Interviewer: The target is a DUF2922 domain-containing protein from Dictyoglomus: MATYSSRRYIRMIFKDSGGSNFTIRVPEPKDNITEQEILNAMDIIISQNIFQGRSGDLVEKVDARVIETNISDYYD

The starting nanobody, numbered sequentially, is: QLQLVESGGGLVQAGGSLRLSCTASGSSDLLGWFRQGPGKEREFVAVINDIVDFTYYVDSVKGRFTISRDNAKNTLYLQMNSLKSEDTAVYYCAAMDSRTLRMGYWGKGTRVTVSS

Predicted structure:
Amino acid sequence: MATYSSRRYIRMIFKDSGGSNFTIRVPEPKDNITEQEILNAMDIIISQNIFQGRSGDLVEKVDARVIETNISDYYD
Amino acid sequence: QLQLVESGGGLVQAGGSLRLSCTASGSSDLLGWFRQGPGKEREFVAVINDIVDFTYYVDSVKGRFTISRDNAKNTLYLQMNSLKSEDTAVYYCAAMDSRTLRMGYWGKGTRVTVSS
Repeated sequence: MATYSSRRYIRMIFKDSGGSNFTIRVPEPKDNITEQEILNAMDIIISQNIFQGRSGDLVEKVDARVIETNISDYYD
Repeated sequence: QLQLVESGGGLVQAGGSLRLSCTASGSSDLLGWFRQGPGKEREFVAVINDIVDFTYYVDSVKGRFTISRDNAKNTLYLQMNSLKSEDTAVYYCAAMDSRTLRMGYWGKGTRVTVSS
């Protein structure tokens, strides 16, 4: 018999001023979160200038999505 | 006009714990704590992004400090554990001004002194 579990997280990918990617993963998002809310949160992150990528300040939003990972656990 | 009032500061021995509170007169999508030690510039401590429920900490406090929020009470918390003398500072609550997307509202601060 299979037992399933699911983990959801937000994946936000930025580009820094030197062209490198910077990824923030946020577990357990609220059930009704929208892509626009995630994009708005990313704008806030860029504007605060307290986050540093490998090659400089975060300057660009590259990707925003909710990822669901299903984990199957088999005991037989 | 958003107003922020900090409380919970005081004298505590190294290794001890203290919880700071900040009561806000309204909501903001970004709230945080900053601190200013004697003779130092104000530095970032922790923020919470309420849109996506994301928290971020300066490296020196990771694992010791926890930021949290109670929306029903319009209250922001900073739980400070395993306190060190270098944590001695005036702690400020801050909130983002949604018009500029920068920290634009600040409390007057609450003093934390960590003695050995």

Designer: Every structure and binding effect we discuss is a computational prediction, not a measurement.

Interviewer: Does the binder lose or gain affinity with Val52 to Trp and Phe54 to His?

Designer: It loses a great deal of predicted affinity. In the parent, our best design so far, Val52 touches target Ile10 and Ala41, while Phe54 meets target Ile24, Val26, Ile45 and Phe51. The variant has no reliable pose. Tryptophan may be too bulky, or histidine too polar for this hydrophobic patch.

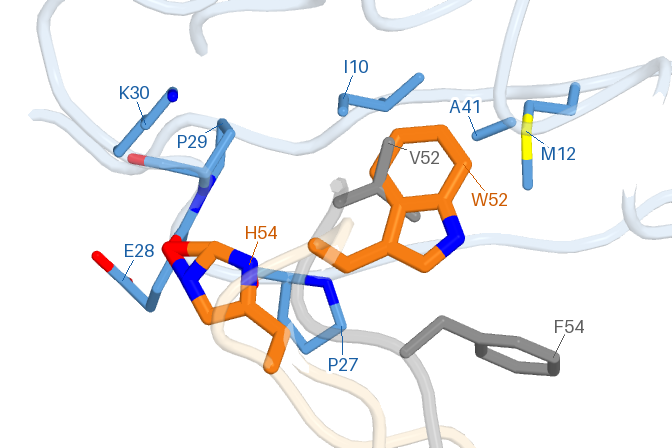
Val52 to Trp and Phe54 to His, with old side chains gray, new ones orange, and target residues including Ile10, Met12 and Ala41 blue. Each close-up shows one of several predicted models, with close polar atoms joined by dashes; the description keeps to bonds found in a majority of the models.

Interviewer: True or false: Asp29 to Glu with Asn49 to Pro weakens binding.

Designer: True, predicted binding is much weaker. Asp29 grazes target Ile44, and Asn49 grazes target Ala41, Ile44 and Ile45. The variant's placement is uncertain, though proline could distort the backbone.

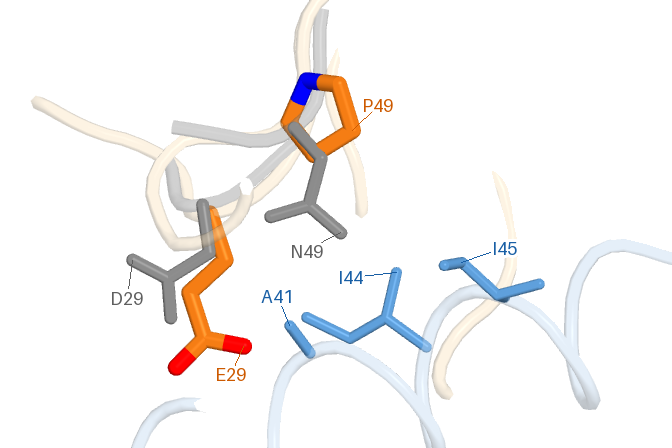
Asn49 to Pro and Asp29 to Glu, overlaid on the parent's pose by target Ala41, Ile44 and Ile45.

Interviewer: Estimate whether Ile51 to Leu with Arg102 to Leu improves, impairs or maintains binding.

Designer: It likely impairs it severely, by prediction. Ile51 rests on the target helix at Glu37, Asn40 and Ala41, and Arg102 hydrogen-bonds to the backbone of target Ser47. Leucine's side chain cannot make that bond, but with no dependable pose, either mutation could be responsible.

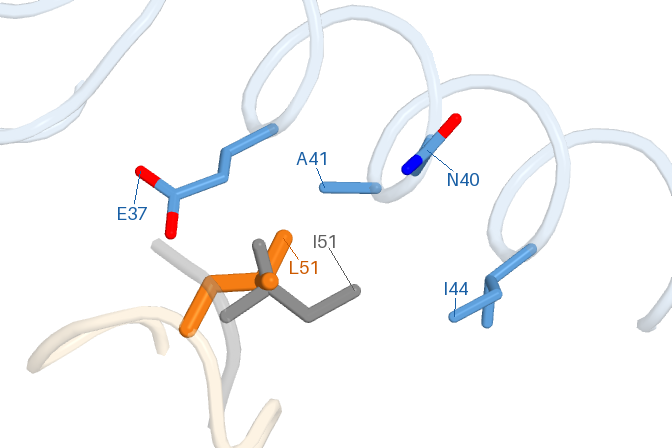
Ile51 to Leu, overlaid on the parent's pose by target Glu37, Asn40 and Ala41.

Interviewer: Is affinity lost or gained with Leu30 to Ala and Arg102 to Ile?

Designer: Predicted affinity falls. Leu30 lies against target Ile44 and Gln48, whereas alanine scarcely reaches Ile44. Ile102 touches target Ser47 without arginine's hydrogen bond. Both losses may contribute.

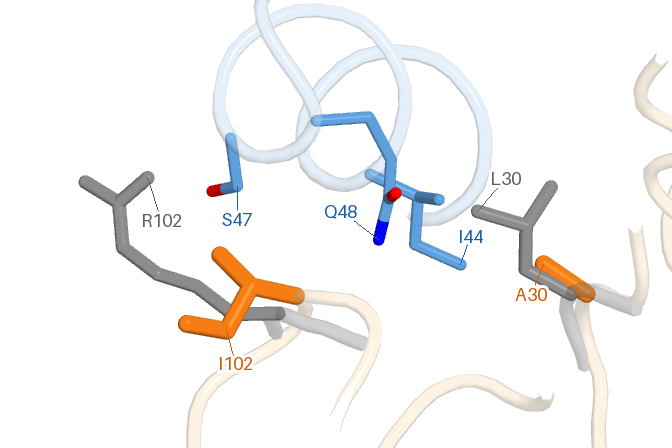
Arg102 to Ile and Leu30 to Ala, with target Ile44, Ser47 and Gln48.

Interviewer: True or false: Tyr56 to Phe makes a weaker binder.

Designer: True, it is computed to be weaker. Tyr56 leans on target Phe51, and the variant cannot be placed with confidence. Only the hydroxyl is removed, so it appears to matter, though that packing contact doesn't explain why.

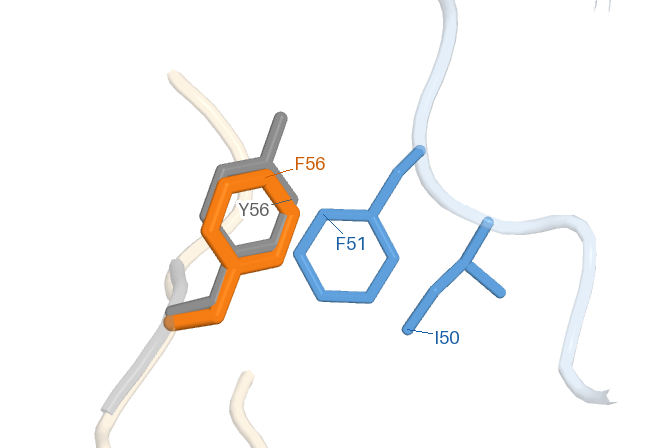
Tyr56 to Phe, overlaid on the parent's pose by target Ile50 and Phe51.

Interviewer: What is your estimate for Tyr56 to Trp with Met103 to Asn?

Designer: Binding is expected to suffer badly. The parent has Tyr56 against target Phe51 and Met103 just brushing target Gln48, while the variant finds no convincing pose. The larger ring may fit poorly, or the methionine may support its own loop.

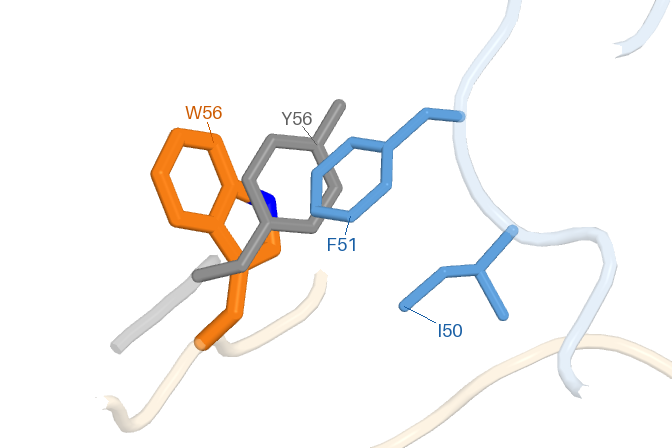
Tyr56 to Trp, with target Ile50 and Phe51.

Interviewer: Does Arg102 to Thr lose or gain affinity?

Designer: It loses heavily in the prediction, and its pose is uncertain. Threonine is probably too short to reproduce arginine's hydrogen bond to the backbone of target Ser47.

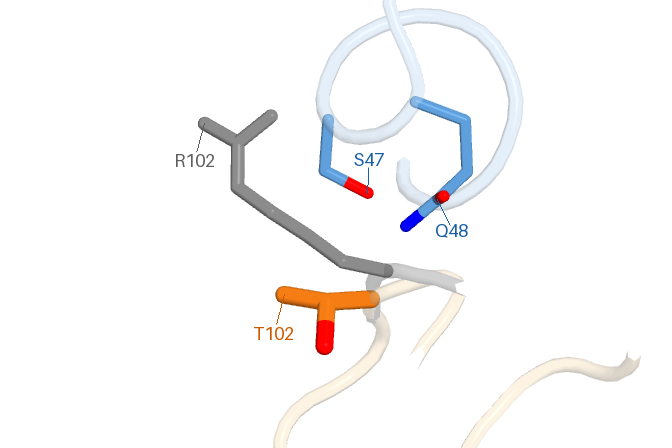
Arg102 to Thr, with target Ser47 and Gln48.

Interviewer: True or false: Ile51 to Glu with Tyr56 to Asn weakens binding.

Designer: True, modelled binding is far weaker, with no trustworthy pose. Glutamate might be repelled by target Glu37, which Ile51 touches, and asparagine has no ring to lay against target Phe51.

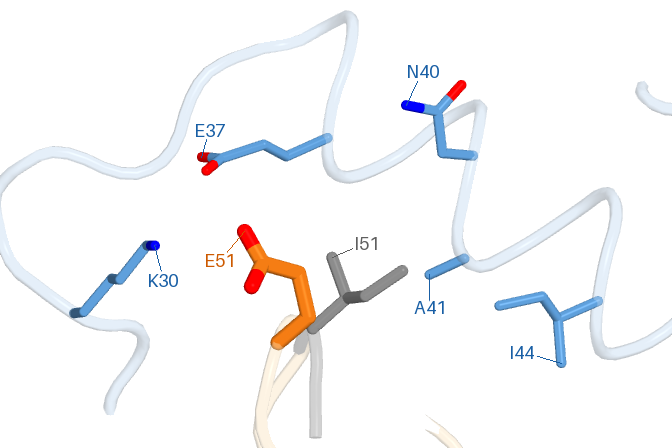
Ile51 to Glu, overlaid on the parent's pose by target Glu37, Asn40 and Ala41.

Interviewer: Would Ser98 to Asn with Gly104 to Ala improve, impair or maintain binding?

Designer: It is predicted to improve it, and both mutations join the parent. Neither position touches the target steadily, before or after, so contacts don't explain the gain. An effect on the shape of the binder's loop is possible.

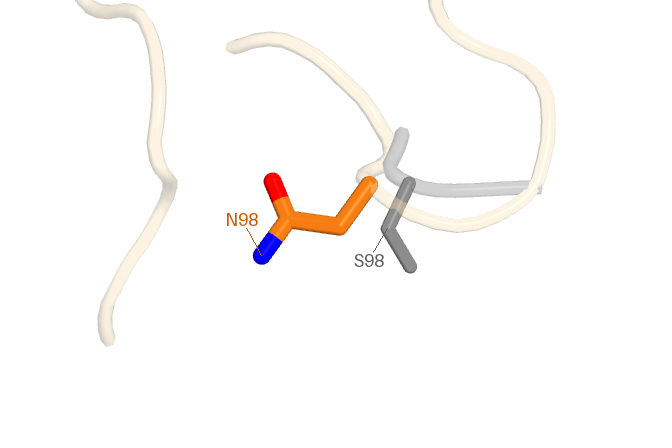
Ser98 to Asn, with no target residue close enough to draw.

Interviewer: Against that parent, does Val52 to Ile with Phe54 to Tyr lose or gain affinity?

Designer: It gains predicted affinity and becomes the parent. Ile52 keeps target Ile10 and Ala41 while exchanging target Ile38 for Met12. Tyr54 retains target Ile24, Val26 and Phe51, though not Ile45. Binder Val47 also picks up target Phe51, and binder Asn49 settles against target Ala41. Slightly larger side chains may fill this patch better, but neither mutation can take the credit alone.

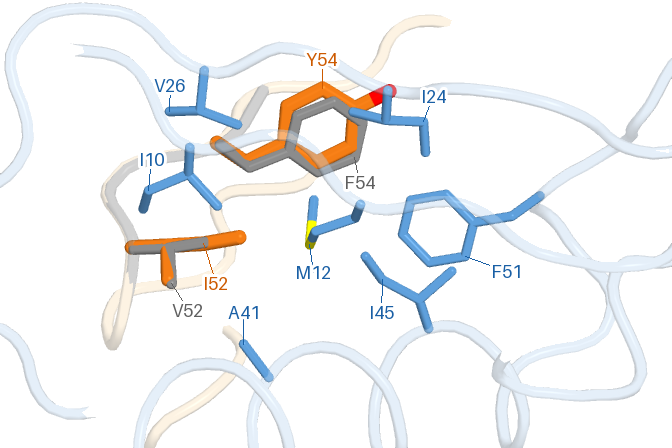
Val52 to Ile and Phe54 to Tyr, with target Ile10, Met12, Ile24, Val26 and Phe51.

Interviewer: True or false: Tyr56 to Phe with Leu101 to Glu makes a weaker binder.

Designer: True, much weaker by prediction. Phe56 still touches target Phe51 but lacks the hydrogen bond that tyrosine makes in this parent to the backbone of target Ile50. Glu101 keeps leucine's contacts with target Ser47 and Gln48 and adds a hydrogen bond to that serine. The new bond apparently cannot offset the missing hydroxyl, the added charge, or both.

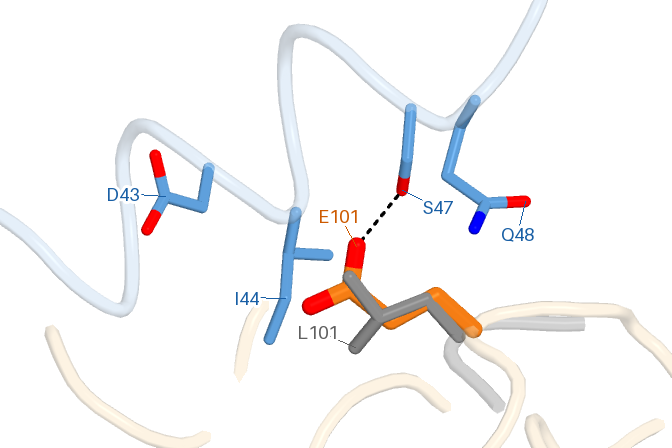
Leu101 to Glu, with target Asp43, Ser47 and Gln48.

Interviewer: Estimate the effect of Tyr54 to Arg with Tyr56 to Phe.

Designer: It likely impairs binding, as modelled. Arg54 bonds to the backbone of target Arg25 and keeps Val26, but gives up target Ile24 and Phe51. Phe56 gains target Ile45 while losing its hydrogen bond, and binder Val47 leaves target Ile50 and Phe51. Since Tyr56 to Phe is unfavorable alone in the starting design, arginine's share is unclear.

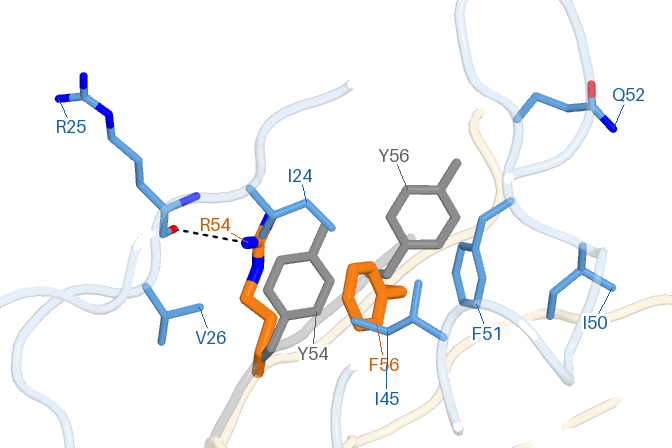
Tyr54 to Arg and Tyr56 to Phe, with target Ile24, Arg25, Val26 and Phe51.

Interviewer: Does Asn49 to Val lose or gain affinity?

Designer: It gains computed affinity and is carried forward. Asn49 touches target Ala41 and hydrogen-bonds to its backbone. Valine gives up the bond but nestles against target Ala41, Ile45 and Phe51. This single mutation suggests that nonpolar packing is worth more here than an amide, which must shed water to make its bond.

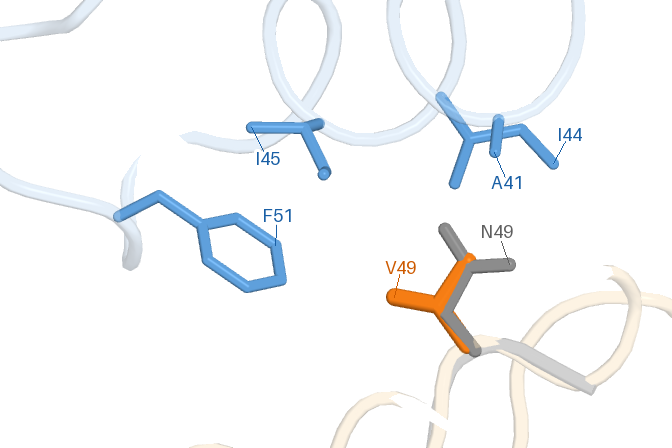
Asn49 to Val, with target Ala41, Ile45 and Phe51.

Interviewer: True or false: Val49 to Thr with Tyr54 to Phe weakens binding.

Designer: True, predicted binding drops sharply. Threonine is shaped like valine, yet holds none of its target contacts steadily. Phe54 matches tyrosine's current contacts with target Ile24, Val26, Ile45 and Phe51. That points toward a polar group being unwelcome at 49, though tyrosine's lost hydroxyl may also count.

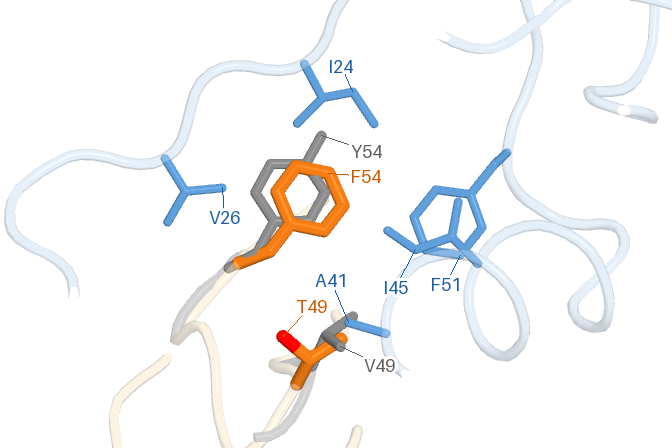
Tyr54 to Phe and Val49 to Thr, with target Ile24, Val26, Ala41, Ile45 and Phe51.

Interviewer: Would Leu30 to Asn with Ile51 to His improve, impair or maintain binding?

Designer: A large impairment is predicted. Leu30 covers target Ile44 and Gln48, and Ile51 now touches only target Glu37. The variant has no credible pose. Asparagine may cover the hydrophobic spot poorly, or histidine's ring may crowd the helix.

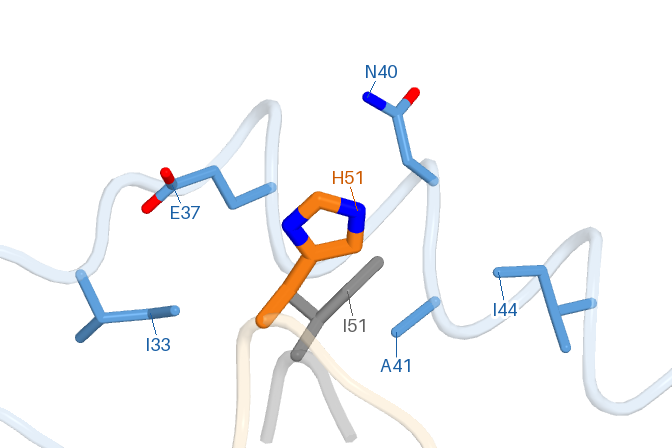
Ile51 to His, with target Ile33, Glu37 and Asn40.

Interviewer: Is affinity lost or gained with Asp53 to Val and Tyr54 to Val?

Designer: It is predicted to be lost. Position 53 only skims target Val26 either way. Val54 keeps target Ile24 and Ile45 but misses Val26 and Phe51, and binder Val49 loses that phenylalanine too. Despite new contacts elsewhere, with target Ile33 and Ile50, valine seems too small to replace the ring.

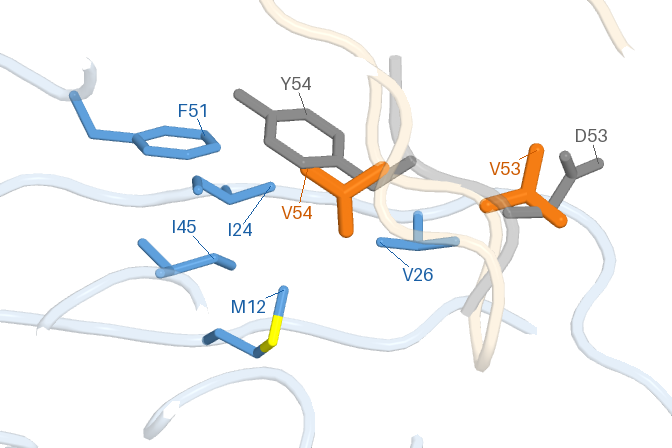
Tyr54 to Val and Asp53 to Val, with target Ile24, Val26, Ile45 and Phe51.

Interviewer: True or false: Ile51 to Tyr with Met103 to Ser makes a weaker binder.

Designer: True, it is computed to be far weaker. Ile51 sits against target Glu37, Met103 lightly touches target Gln48, and the variant's position is unresolved. Tyrosine may be too large beside the helix, but serine's effect cannot be separated out.

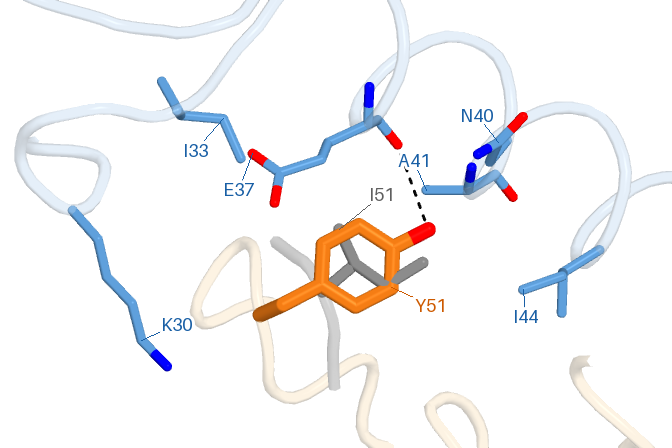
Ile51 to Tyr, with target Ile33, Glu37 and Asn40.

Interviewer: Estimate what Ile51 to Asn does to binding.

Designer: It is expected to maintain it, and the parent keeps isoleucine. Packing against target Glu37 gives way to a hydrogen bond with that residue's backbone, apparently an even trade.

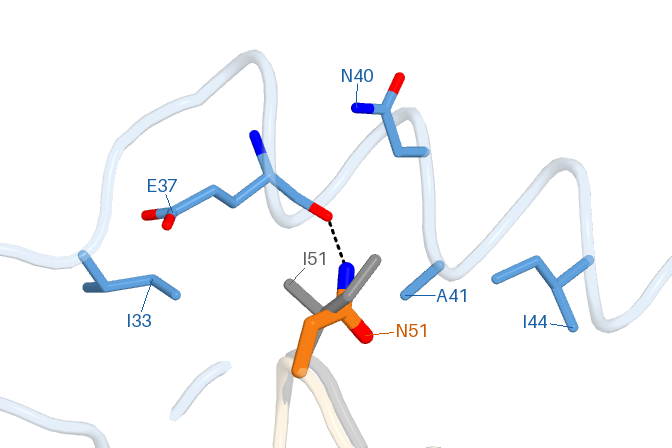
Ile51 to Asn, with target Glu37, Asn40 and Ala41.

Interviewer: Does Leu30 to Gln with Tyr54 to Trp lose or gain affinity?

Designer: The predicted loss is large. Both new side chains keep their predecessors' partners, and Gln30 adds a hydrogen bond to target Gln48. Elsewhere some contacts appear, but binder Asp29, Val47 and Val49 lose target Ile44, Ile50 and Phe51, respectively. Tryptophan may displace its neighbors, or glutamine may be too polar against target Ile44.

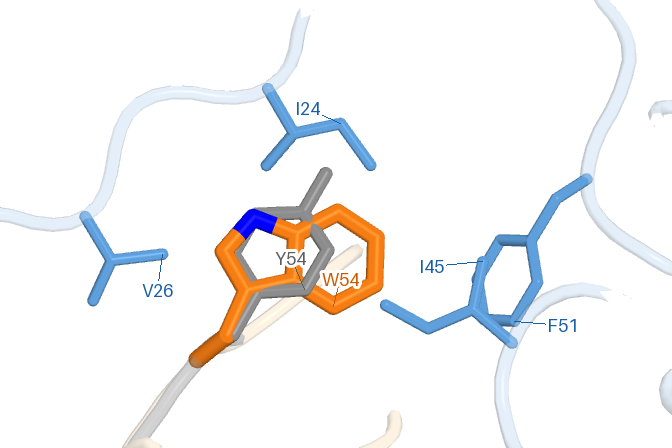
Tyr54 to Trp, with target Ile24, Val26, Ile45 and Phe51.

Interviewer: Which design is best overall?

Designer: The one carrying Asn49 to Val, Val52 to Ile, Phe54 to Tyr, Ser98 to Asn and Gly104 to Ala. It is predicted to bind far better than the start, with a confidently modelled interface.

Its sequence is: QLQLVESGGGLVQAGGSLRLSCTASGSSDLLGWFRQGPGKEREFVAVIVDIIDYTYYVDSVKGRFTISRDNAKNTLYLQMNSLKSEDTAVYYCAAMDNRTLRMAYWGKGTRVTVSS

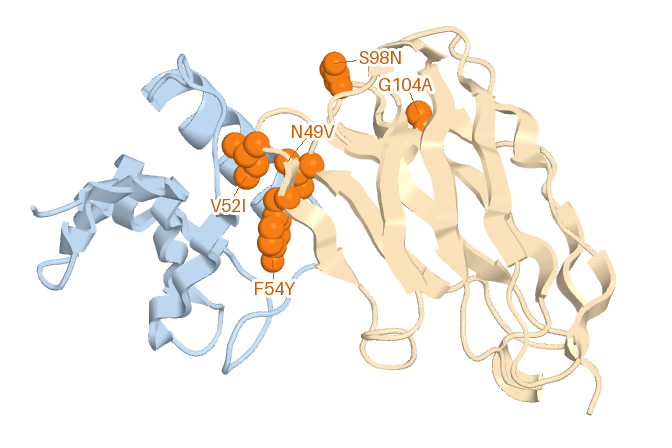
The final complex, with the target pale blue, the binder pale orange and side chains that differ from the start as orange spheres.

Interviewer: What does this target want from a binder?

Designer: The predictions favor closely fitted nonpolar cover. That means valine at binder position 49, against target Ala41, Ile45 and Phe51; isoleucine at 52, against target Ile10, Met12 and Ala41; and tyrosine at 54, spanning target Ile24, Val26, Ile45 and Phe51. Binder Tyr56 adds a ring against target Phe51 and a hydrogen bond to the nearby backbone, at target Gln52 in the final design.

Around these, binder Leu30 and Met96 cover target Ile44, binder Phe44 and Val47 meet target Ile50, and binder Leu101 makes a backbone hydrogen bond to target Gln48. The predictions also favor the binder's Asn98 and Ala104 as a pair, and keeping Arg102, although its early hydrogen bond is absent from the final interface. Position 51 accepts isoleucine or asparagine.

They disfavor removing the hydroxyl at 56 and, judging mostly from paired mutations, polar residues at 30 or 49, rings at 51 or 52, and a much smaller, larger or charged residue at 54. An extra hydrogen bond is no guarantee of better predicted binding, especially when hydrophobic packing is lost along the way.